# Designing a minibinder against ribosomal protein bL25

Target, large ribosomal subunit protein bL25: MKFEAVVRTDLGKGASRRLRHANQFPAIVYGGEEVPVAIVLDHDSVINQMDKPAFYEVITLVIDGKEVQVKPQDIQRHPYKPKVNHMDFKRV

Starting minibinder, 92 residues: DEVDLRDIEIDLKIMRRMLIRLLDLVRRKGGEFSRAWFDELRRVLEWIHNGIIKGLRIGDSPEGVDLIERRGKELFGYIDEISRLIDEILSQ

This is the structural model for those sequences.
């Protein structure tokens, strides 16, 4: 199971609004010996796989063309809508 | 409608989570991090702080003003916590 991701280079005002308008959501990747990285994922691509057991095991993120194996650690969902607000991934 | 405050909240939560994970890394390994990145992050926090204050001053109804004031207070709490996390990381 593999998802394309883009590194976020901006922080702050308007960033999360732009993601919401582009049907994307923010996530972070951490763990191991590298600094945490903020990324962007396509919302529909991810949510369509979240009902599968394989999503909650080791998955692959392609971050700027580089494959990184991760495991989902925390998922923050919208309280009233079928949306993901943000997600945490830990490097395997 | 509440878009700016919600988007601000999401951005602040992401910053907080990244800094928590960075602090965990620094405590485990030590390390030197770019002061310029933290300087930029503090500038972003200042922009957010001023944007929240501007939003509080623009409230139009008594019910809207009360909600904005309570939401603004919560957001200032996140800003304070992020500032403390930056200080803690730099003191390692």
């Amino acid at each position: 199971m593999k998802f394309e991701a883009v590194v976020r280079t901006d922080l702050g005002k308007g960033a999360s609004r732009r993601l919401r308008h582009a049907n994307q959501f923010p996530a972070i990747v951490y763990g191991g010996e590298e600094v945490p990285v903020a990324i962007v994922l396509d919302h529909d691509s991810v949510i369509n796989q979240m009902d599968k057991p394989a999503f909650y095991e080791v998955i692959t993120l392609v971050i700027d063309g580089k494959e990184v194996q991760v495991k989902p650690q925390d998922i923050q969902r919208h309280p009233y809508k079928p949306k993901v607000n943000h997600m945490d991934f830990k490097r395997v | 409608d509440e878009v700016d405050l919600r988007d601000i909240e999401i951005d602040l939560k992401i910053m907080r989570r990244m800094l928590i994970r960075l602090l965990d890394l620094v405590r485990r390994k030590g390390g030197e991090f770019s002061r310029a990145w933290f300087d930029e992050l503090r500038r972003v926090l200042e922009w957010i702080h001023n944007g929240i204050i501007k939003g509080l001053r623009i409230g139009d109804s008594p019910e809207g003003v009360d909600l904005i004031e309570r939401r603004g207070k919560e957001l200032f709490g996140y800003i304070d916590e992020i500032s403390r996390l930056i200080d803690e990381i730099l003191s390692q």

The site on the target combined a basic helix (Lys13, Arg17, Arg20), strands offering nonpolar surface (Pro26, Ile28, Tyr30, Ala38), and surrounding loops. The binder's first helix lay across it, supported by the second. All structures and binding outcomes here were predicted by computation, not measured. Each trial was compared with the baseline, the best design up to that point.

## The first helix and its neighbours

Trial 1 combined D11N and W47R. Binder Asp11 had formed a salt bridge with target Arg8, a hydrogen bond with Ser16 and a contact with Gly12, while binder Trp47 rested on target Lys13. With these substitutions, the binder was predicted to bind far less tightly. No reliable binding arrangement emerged, possibly because a salt bridge was removed and positive charge added near the basic helix.

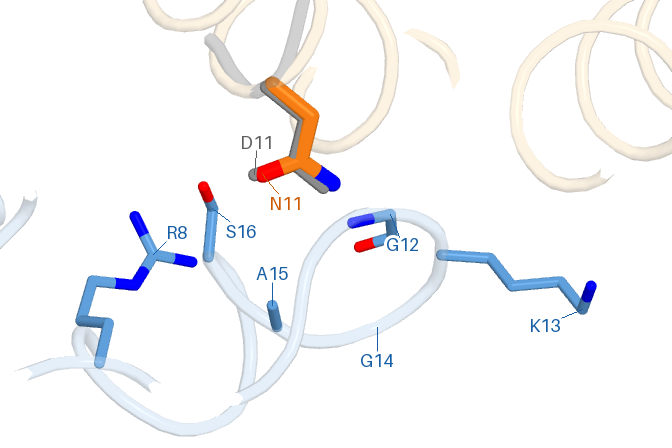
D11N overlaid on the earlier pose, with the old side chain gray, the new one orange, and target residues including Arg8, Gly12 and Ser16 blue. Throughout, dashed lines are the polar contacts of just the one model drawn; some don't hold up in repeat predictions, and the text doesn't count them.

Trial 2, R21M, replaced an arginine that hydrogen-bonded to target Tyr30 and lay against both it and Pro36. In this variant, predicted binding was about as strong as in the baseline. Methionine still touched both residues, suggesting that the hydrogen bond was dispensable. The starting design remained the baseline.

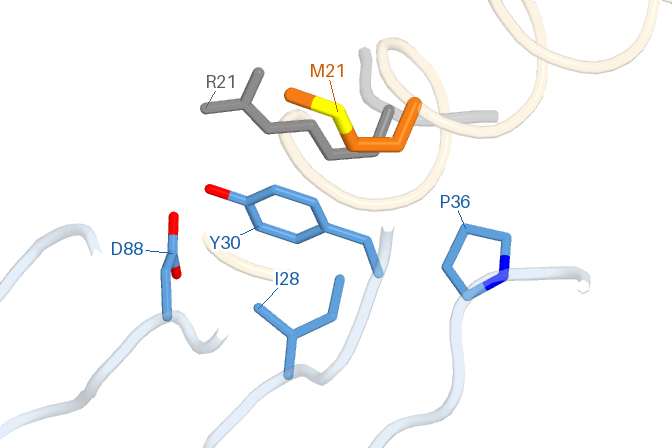
R21M beside target Ile28, Tyr30, Pro36 and Asp88.

Trial 3 made D11V, R17E, L22P and W47F. Besides revisiting Asp11 and Trp47, it changed binder Arg17, which paired with target Asp74 and Asp88, and binder Leu22, which touched target Pro36. The computed result was a large setback, with no dependable pose. Charge repulsion or a proline-distorted helix could have contributed.

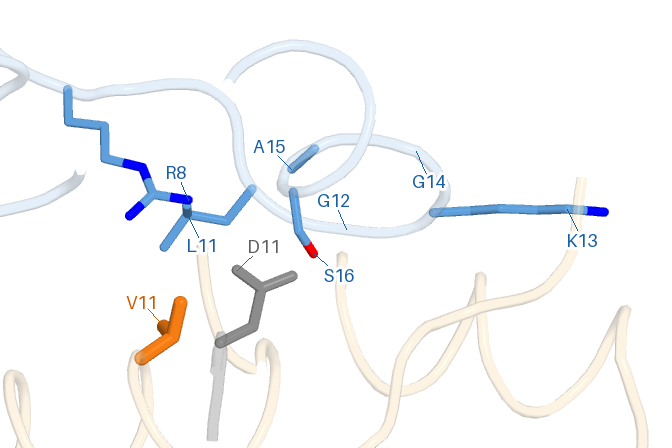
D11V near target Arg8, Leu11, Gly12 and Ser16.

## The interface around the target's basic helix

Trial 4 paired V3E with I58E. Binder Val3 had only grazed target Arg20, and Ile58 had no consistent partner. Swapped into the baseline, the pair greatly boosted predicted binding and was carried forward. The binder shifted: its Glu3 formed a salt bridge with target Lys81, its Glu58 lay against Lys13, and its Asp4 paired with Arg20. Acidic side chains plausibly suited these basic surroundings, though neither substitution was tested alone.

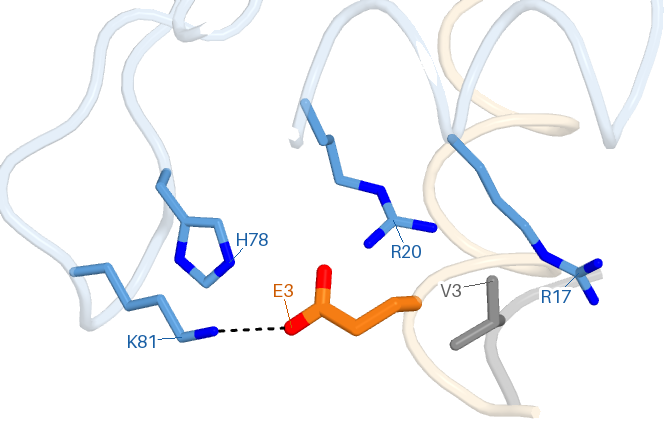
V3E among target Arg17, Arg20, His78 and Lys81.

Trial 5 introduced D7Y, D11Q, E40W and E58L. Binder Asp7 and Asp11 had paired with target Arg20 and Arg8, while binder Glu40 and Glu58 touched target Val35 and Lys13. With these substitutions, the binder was expected to bind far less tightly. It could not be placed reliably, perhaps because so much complementary charge was gone.

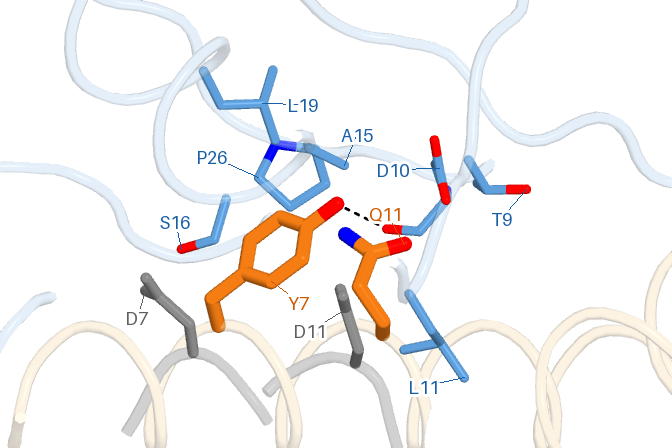
D7Y and D11Q near target Leu11, Ser16, Leu19 and Pro26.

Trial 6 combined W47F and E58Y. Binder Trp47 now lay against target Arg8, Leu11 and Ala38 and hydrogen-bonded to the Thr9 backbone, while Glu58 met target Lys13. In this variant, modelled binding was far weaker than in the baseline. Neither new ring kept a stable contact. Phenylalanine lacks tryptophan's hydrogen-bond donor, but its share of the loss was unclear.

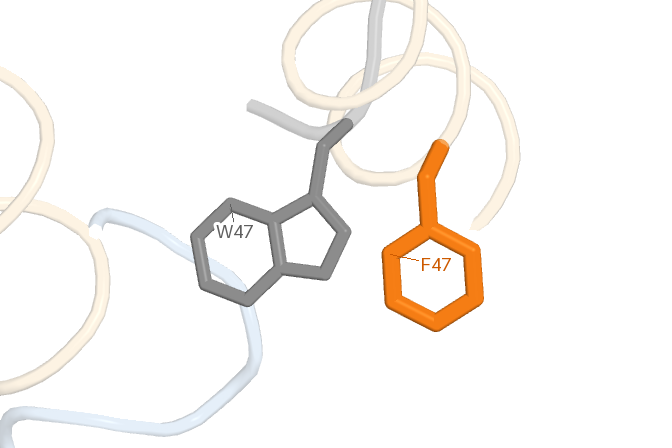
W47F, with the old binder overlaid on the new pose and no target residue close enough to draw.

Trial 7 made E58W alone, again replacing the glutamate beside target Lys13. The prediction was a large setback. Tryptophan found no lasting partner, and binder Trp37 and Glu40 lost their hold on target Val35. Glu58 therefore seemed important, probably because a flexible acid suited the lysine better than a bulky ring did.

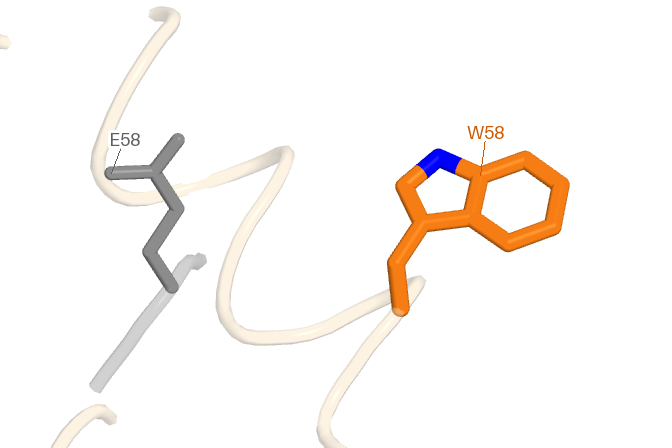
E58W, with the old binder overlaid on the new pose and no target residue within drawing range.

## The face against the target's strands

Trial 8 made E3K, D4S, R21D and K54T. On the target, the old residues had respectively engaged Lys81, both Arg17 and Arg20, Tyr30, and the Leu11 backbone. Swapped into the baseline, the set left predicted binding about the same and was not kept. Lys3 only brushed target Arg20, and Ser4 and Thr54 had no regular partners, but Asp21 touched target Tyr30 and hydrogen-bonded to the Gly31 backbone. The lost contacts may have been minor, or offset by gains.

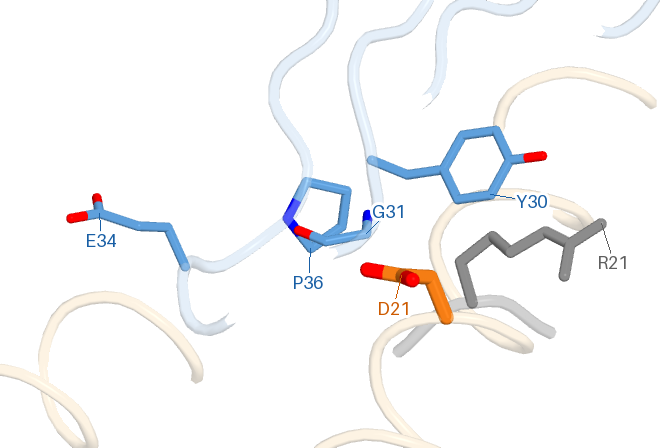
R21D beside target Tyr30, Gly31, Glu34 and Pro36.

Trial 9 combined R6M, M18P, E40M and E58V. Binder Arg6 had touched target His78 and Pro79, Met18 had nestled among target Ile28, Pro36, Val37 and Ala38, and the glutamates had met target Val35 and Lys13. With this set, the binder was predicted to bind far less tightly. No convincing pose remained. Proline probably disrupted the first helix, although losing Glu58 might have sufficed.

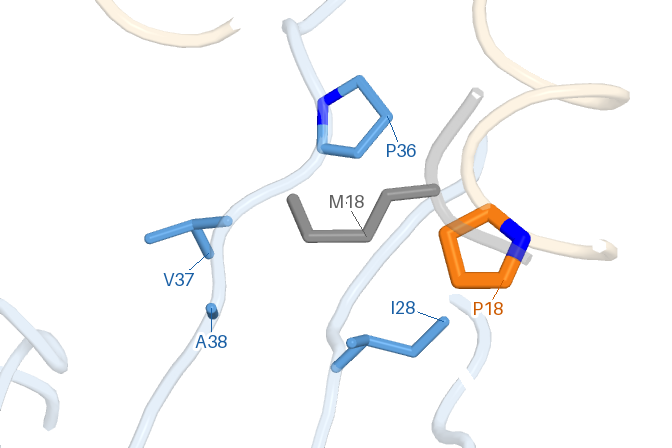
M18P overlaid on the earlier pose, with target Ile28, Pro36, Val37 and Ala38.

Trial 10 introduced D4E, M15E, R17F and L41F. Binder Asp4 had paired with target Arg17 and Arg20, and the binder's own Arg17 with target Asp74 and Asp88. Met15 had covered target Leu11, while Leu41 grazed target Val35. In this variant, computed binding was far weaker than in the baseline. The binder shifted, with Phe17 on target Gln76, Phe41 on target Pro36, and both new glutamates scarcely engaged. Lost salt bridges and a charge facing leucine were plausible causes.

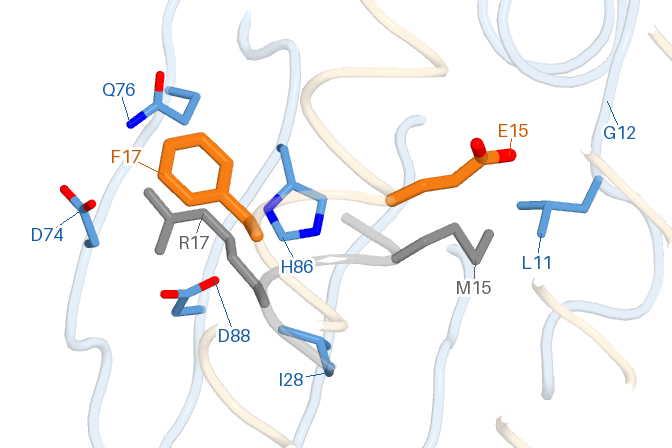
R17F and M15E with target Leu11, Asp74, Gln76 and Asp88.

Trial 11, I10N, replaced an isoleucine resting on target Asn85. The predicted outcome was a large setback. Asparagine made only glancing contact with target Gln76 and Asn85, and binder Arg6 lost target His78. The smaller, polar side chain probably filled the space poorly and favored the helix less.

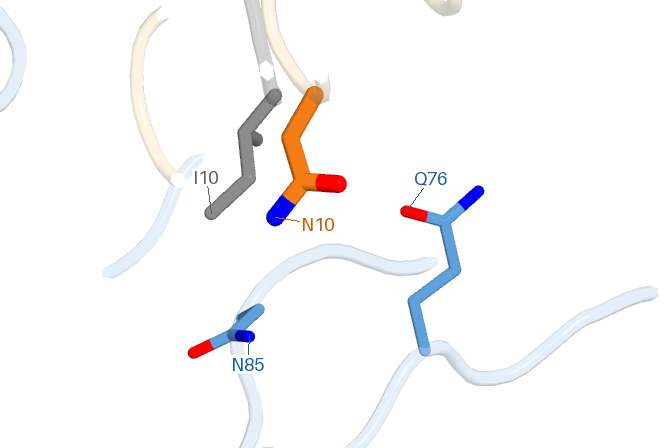
I10N beside target Gln76 and Asn85.

Trial 12, R21E, changed the arginine lying against target Tyr30. Swapped into the baseline, it boosted predicted binding and was carried forward. Glu21 kept that contact, while binder Arg17 left target Asp74 and settled on Ile28 and Tyr30. Glutamate may have steered this arginine from one helical turn away. Simply removing positive charge seemed insufficient, since methionine, and aspartate in combination, had brought no gain.

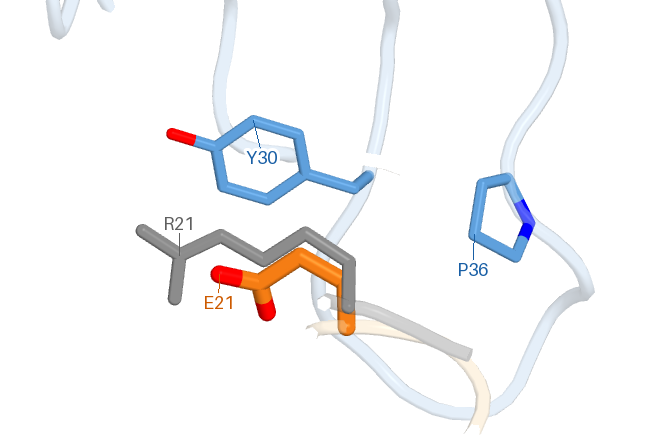
R21E beside target Tyr30 and Pro36.

## The edges of the interface

Trial 13 made I10L, L25Y, W37E and D60Y. Binder Ile10 had touched target Asn85 and His86, and Leu25 had touched target Glu33. Binder Trp37 had hydrogen-bonded to the Glu33 backbone and lain on Val35, while Asp60 paired with target Lys13. With these substitutions, the binder was predicted to bind less tightly. Leu10 kept its partners, Tyr25 covered target Glu34 through Pro36, and Tyr60 hydrogen-bonded to the target's Lys13 backbone, but Glu37 hardly engaged. Losing the tryptophan contacts and the salt bridge may have outweighed the additions.

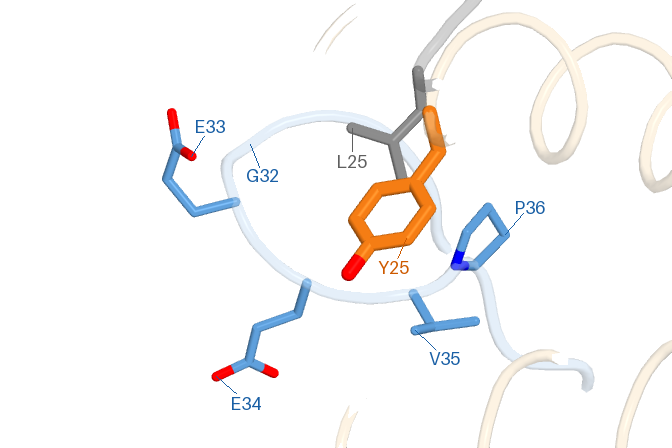
L25Y alongside target Gly32 through Pro36.

Trial 14, G64E, replaced a third-helix glycine that had no regular target contact. The computed change was neutral, and the baseline stayed. Glu64 formed a salt bridge with target Lys13, perhaps adding little because binder Glu58 and Asp60 already surrounded that lysine.

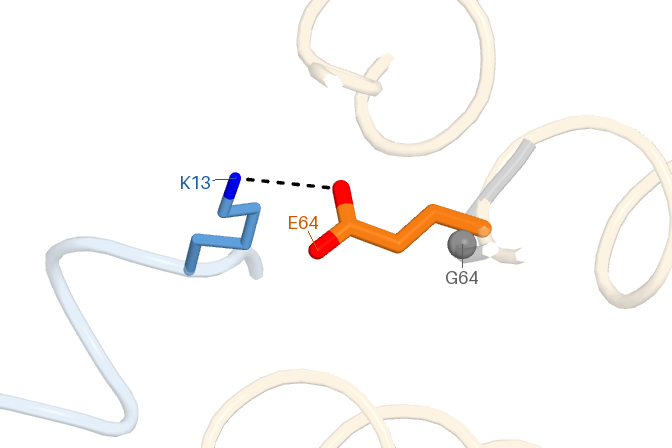
G64E beside target Lys13.

Trial 15 combined E3M, L41V, G59A and G64E. Binder Glu3 had hydrogen-bonded to target His78 and paired with Lys81, Leu41 had skimmed target Val35, and neither glycine had a stable partner. In this variant, predicted binding was stronger than in the baseline, and all four substitutions were kept. Met3 lay on target Arg20 and Glu64 paired with target Lys13, while Val41 and Ala59 made only faint contacts. Binder Asp4 also gained a salt bridge to that lysine. No single substitution could be credited, and G64E alone had been neutral.

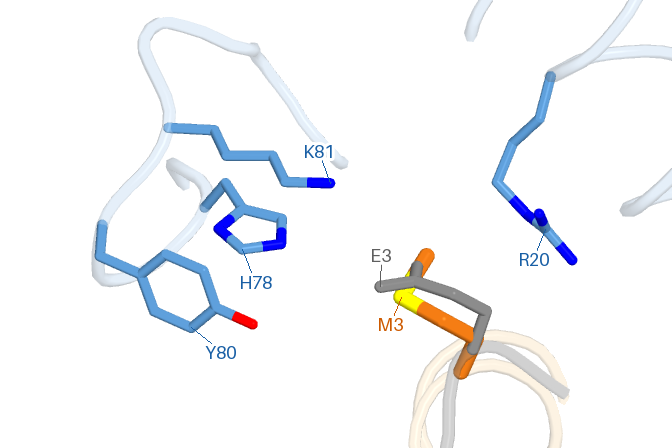
E3M among target Arg20, His78, Tyr80 and Lys81.

Trial 16, R6N, replaced an arginine touching target Pro79. Swapped into the baseline, it did not appreciably alter predicted binding and was not kept. Asn6 merely brushed target Gln76 and Asn85, suggesting that the proline contact contributed little.

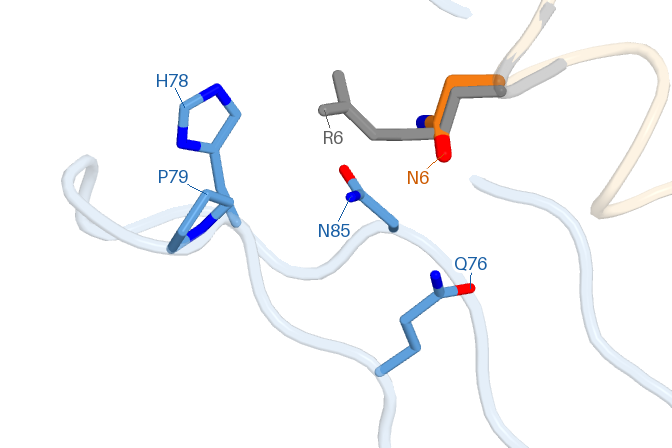
R6N near target Gln76, His78, Pro79 and Asn85.

## The whole interface

The best design came from trial 15 and was predicted to bind far better than the start. It carried V3M, R21E, L41V, I58E, G59A and G64E.

Its sequence: DEMDLRDIEIDLKIMRRMLIELLDLVRRKGGEFSRAWFDEVRRVLEWIHNGIIKGLREADSPEEVDLIERRGKELFGYIDEISRLIDEILSQ

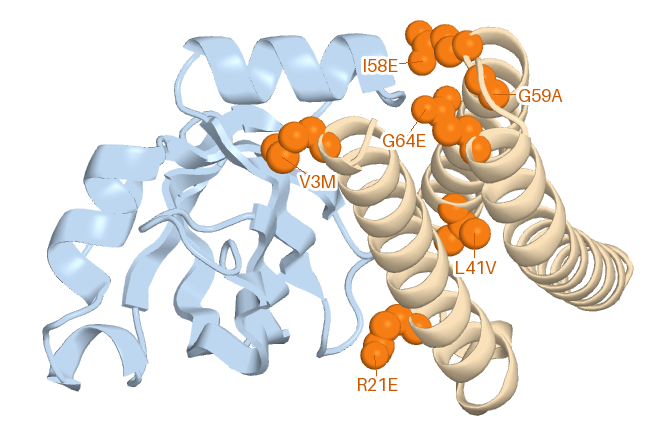
The final complex, with the target pale blue, the binder pale orange, and side chains that differ from the start as orange spheres.

The predictions favored a binder that met the target's basic helix with acids and its strands with nonpolar side chains. Single substitutions gave the clearest evidence: glutamate at binder position 58 beside target Lys13, a hydrophobic residue such as isoleucine at 10, and glutamate at 21 beside target Tyr30.

Other preferences rested on modelled contacts and combined substitutions. Binder Asp7, Asp11 and Asp60 supplied salt bridges, while Ile14, Met15, Met18 and Leu22 formed the nonpolar face. Trp37 and Trp47 both covered target surface and hydrogen-bonded to its backbone. Positions 3 and 6 appeared more tolerant.

The predictions disfavored a bulky aromatic at 58 and a small polar residue at 10. Less certainly, they argued against proline in the first helix, charge at 15, and removing the acids at 7 and 11.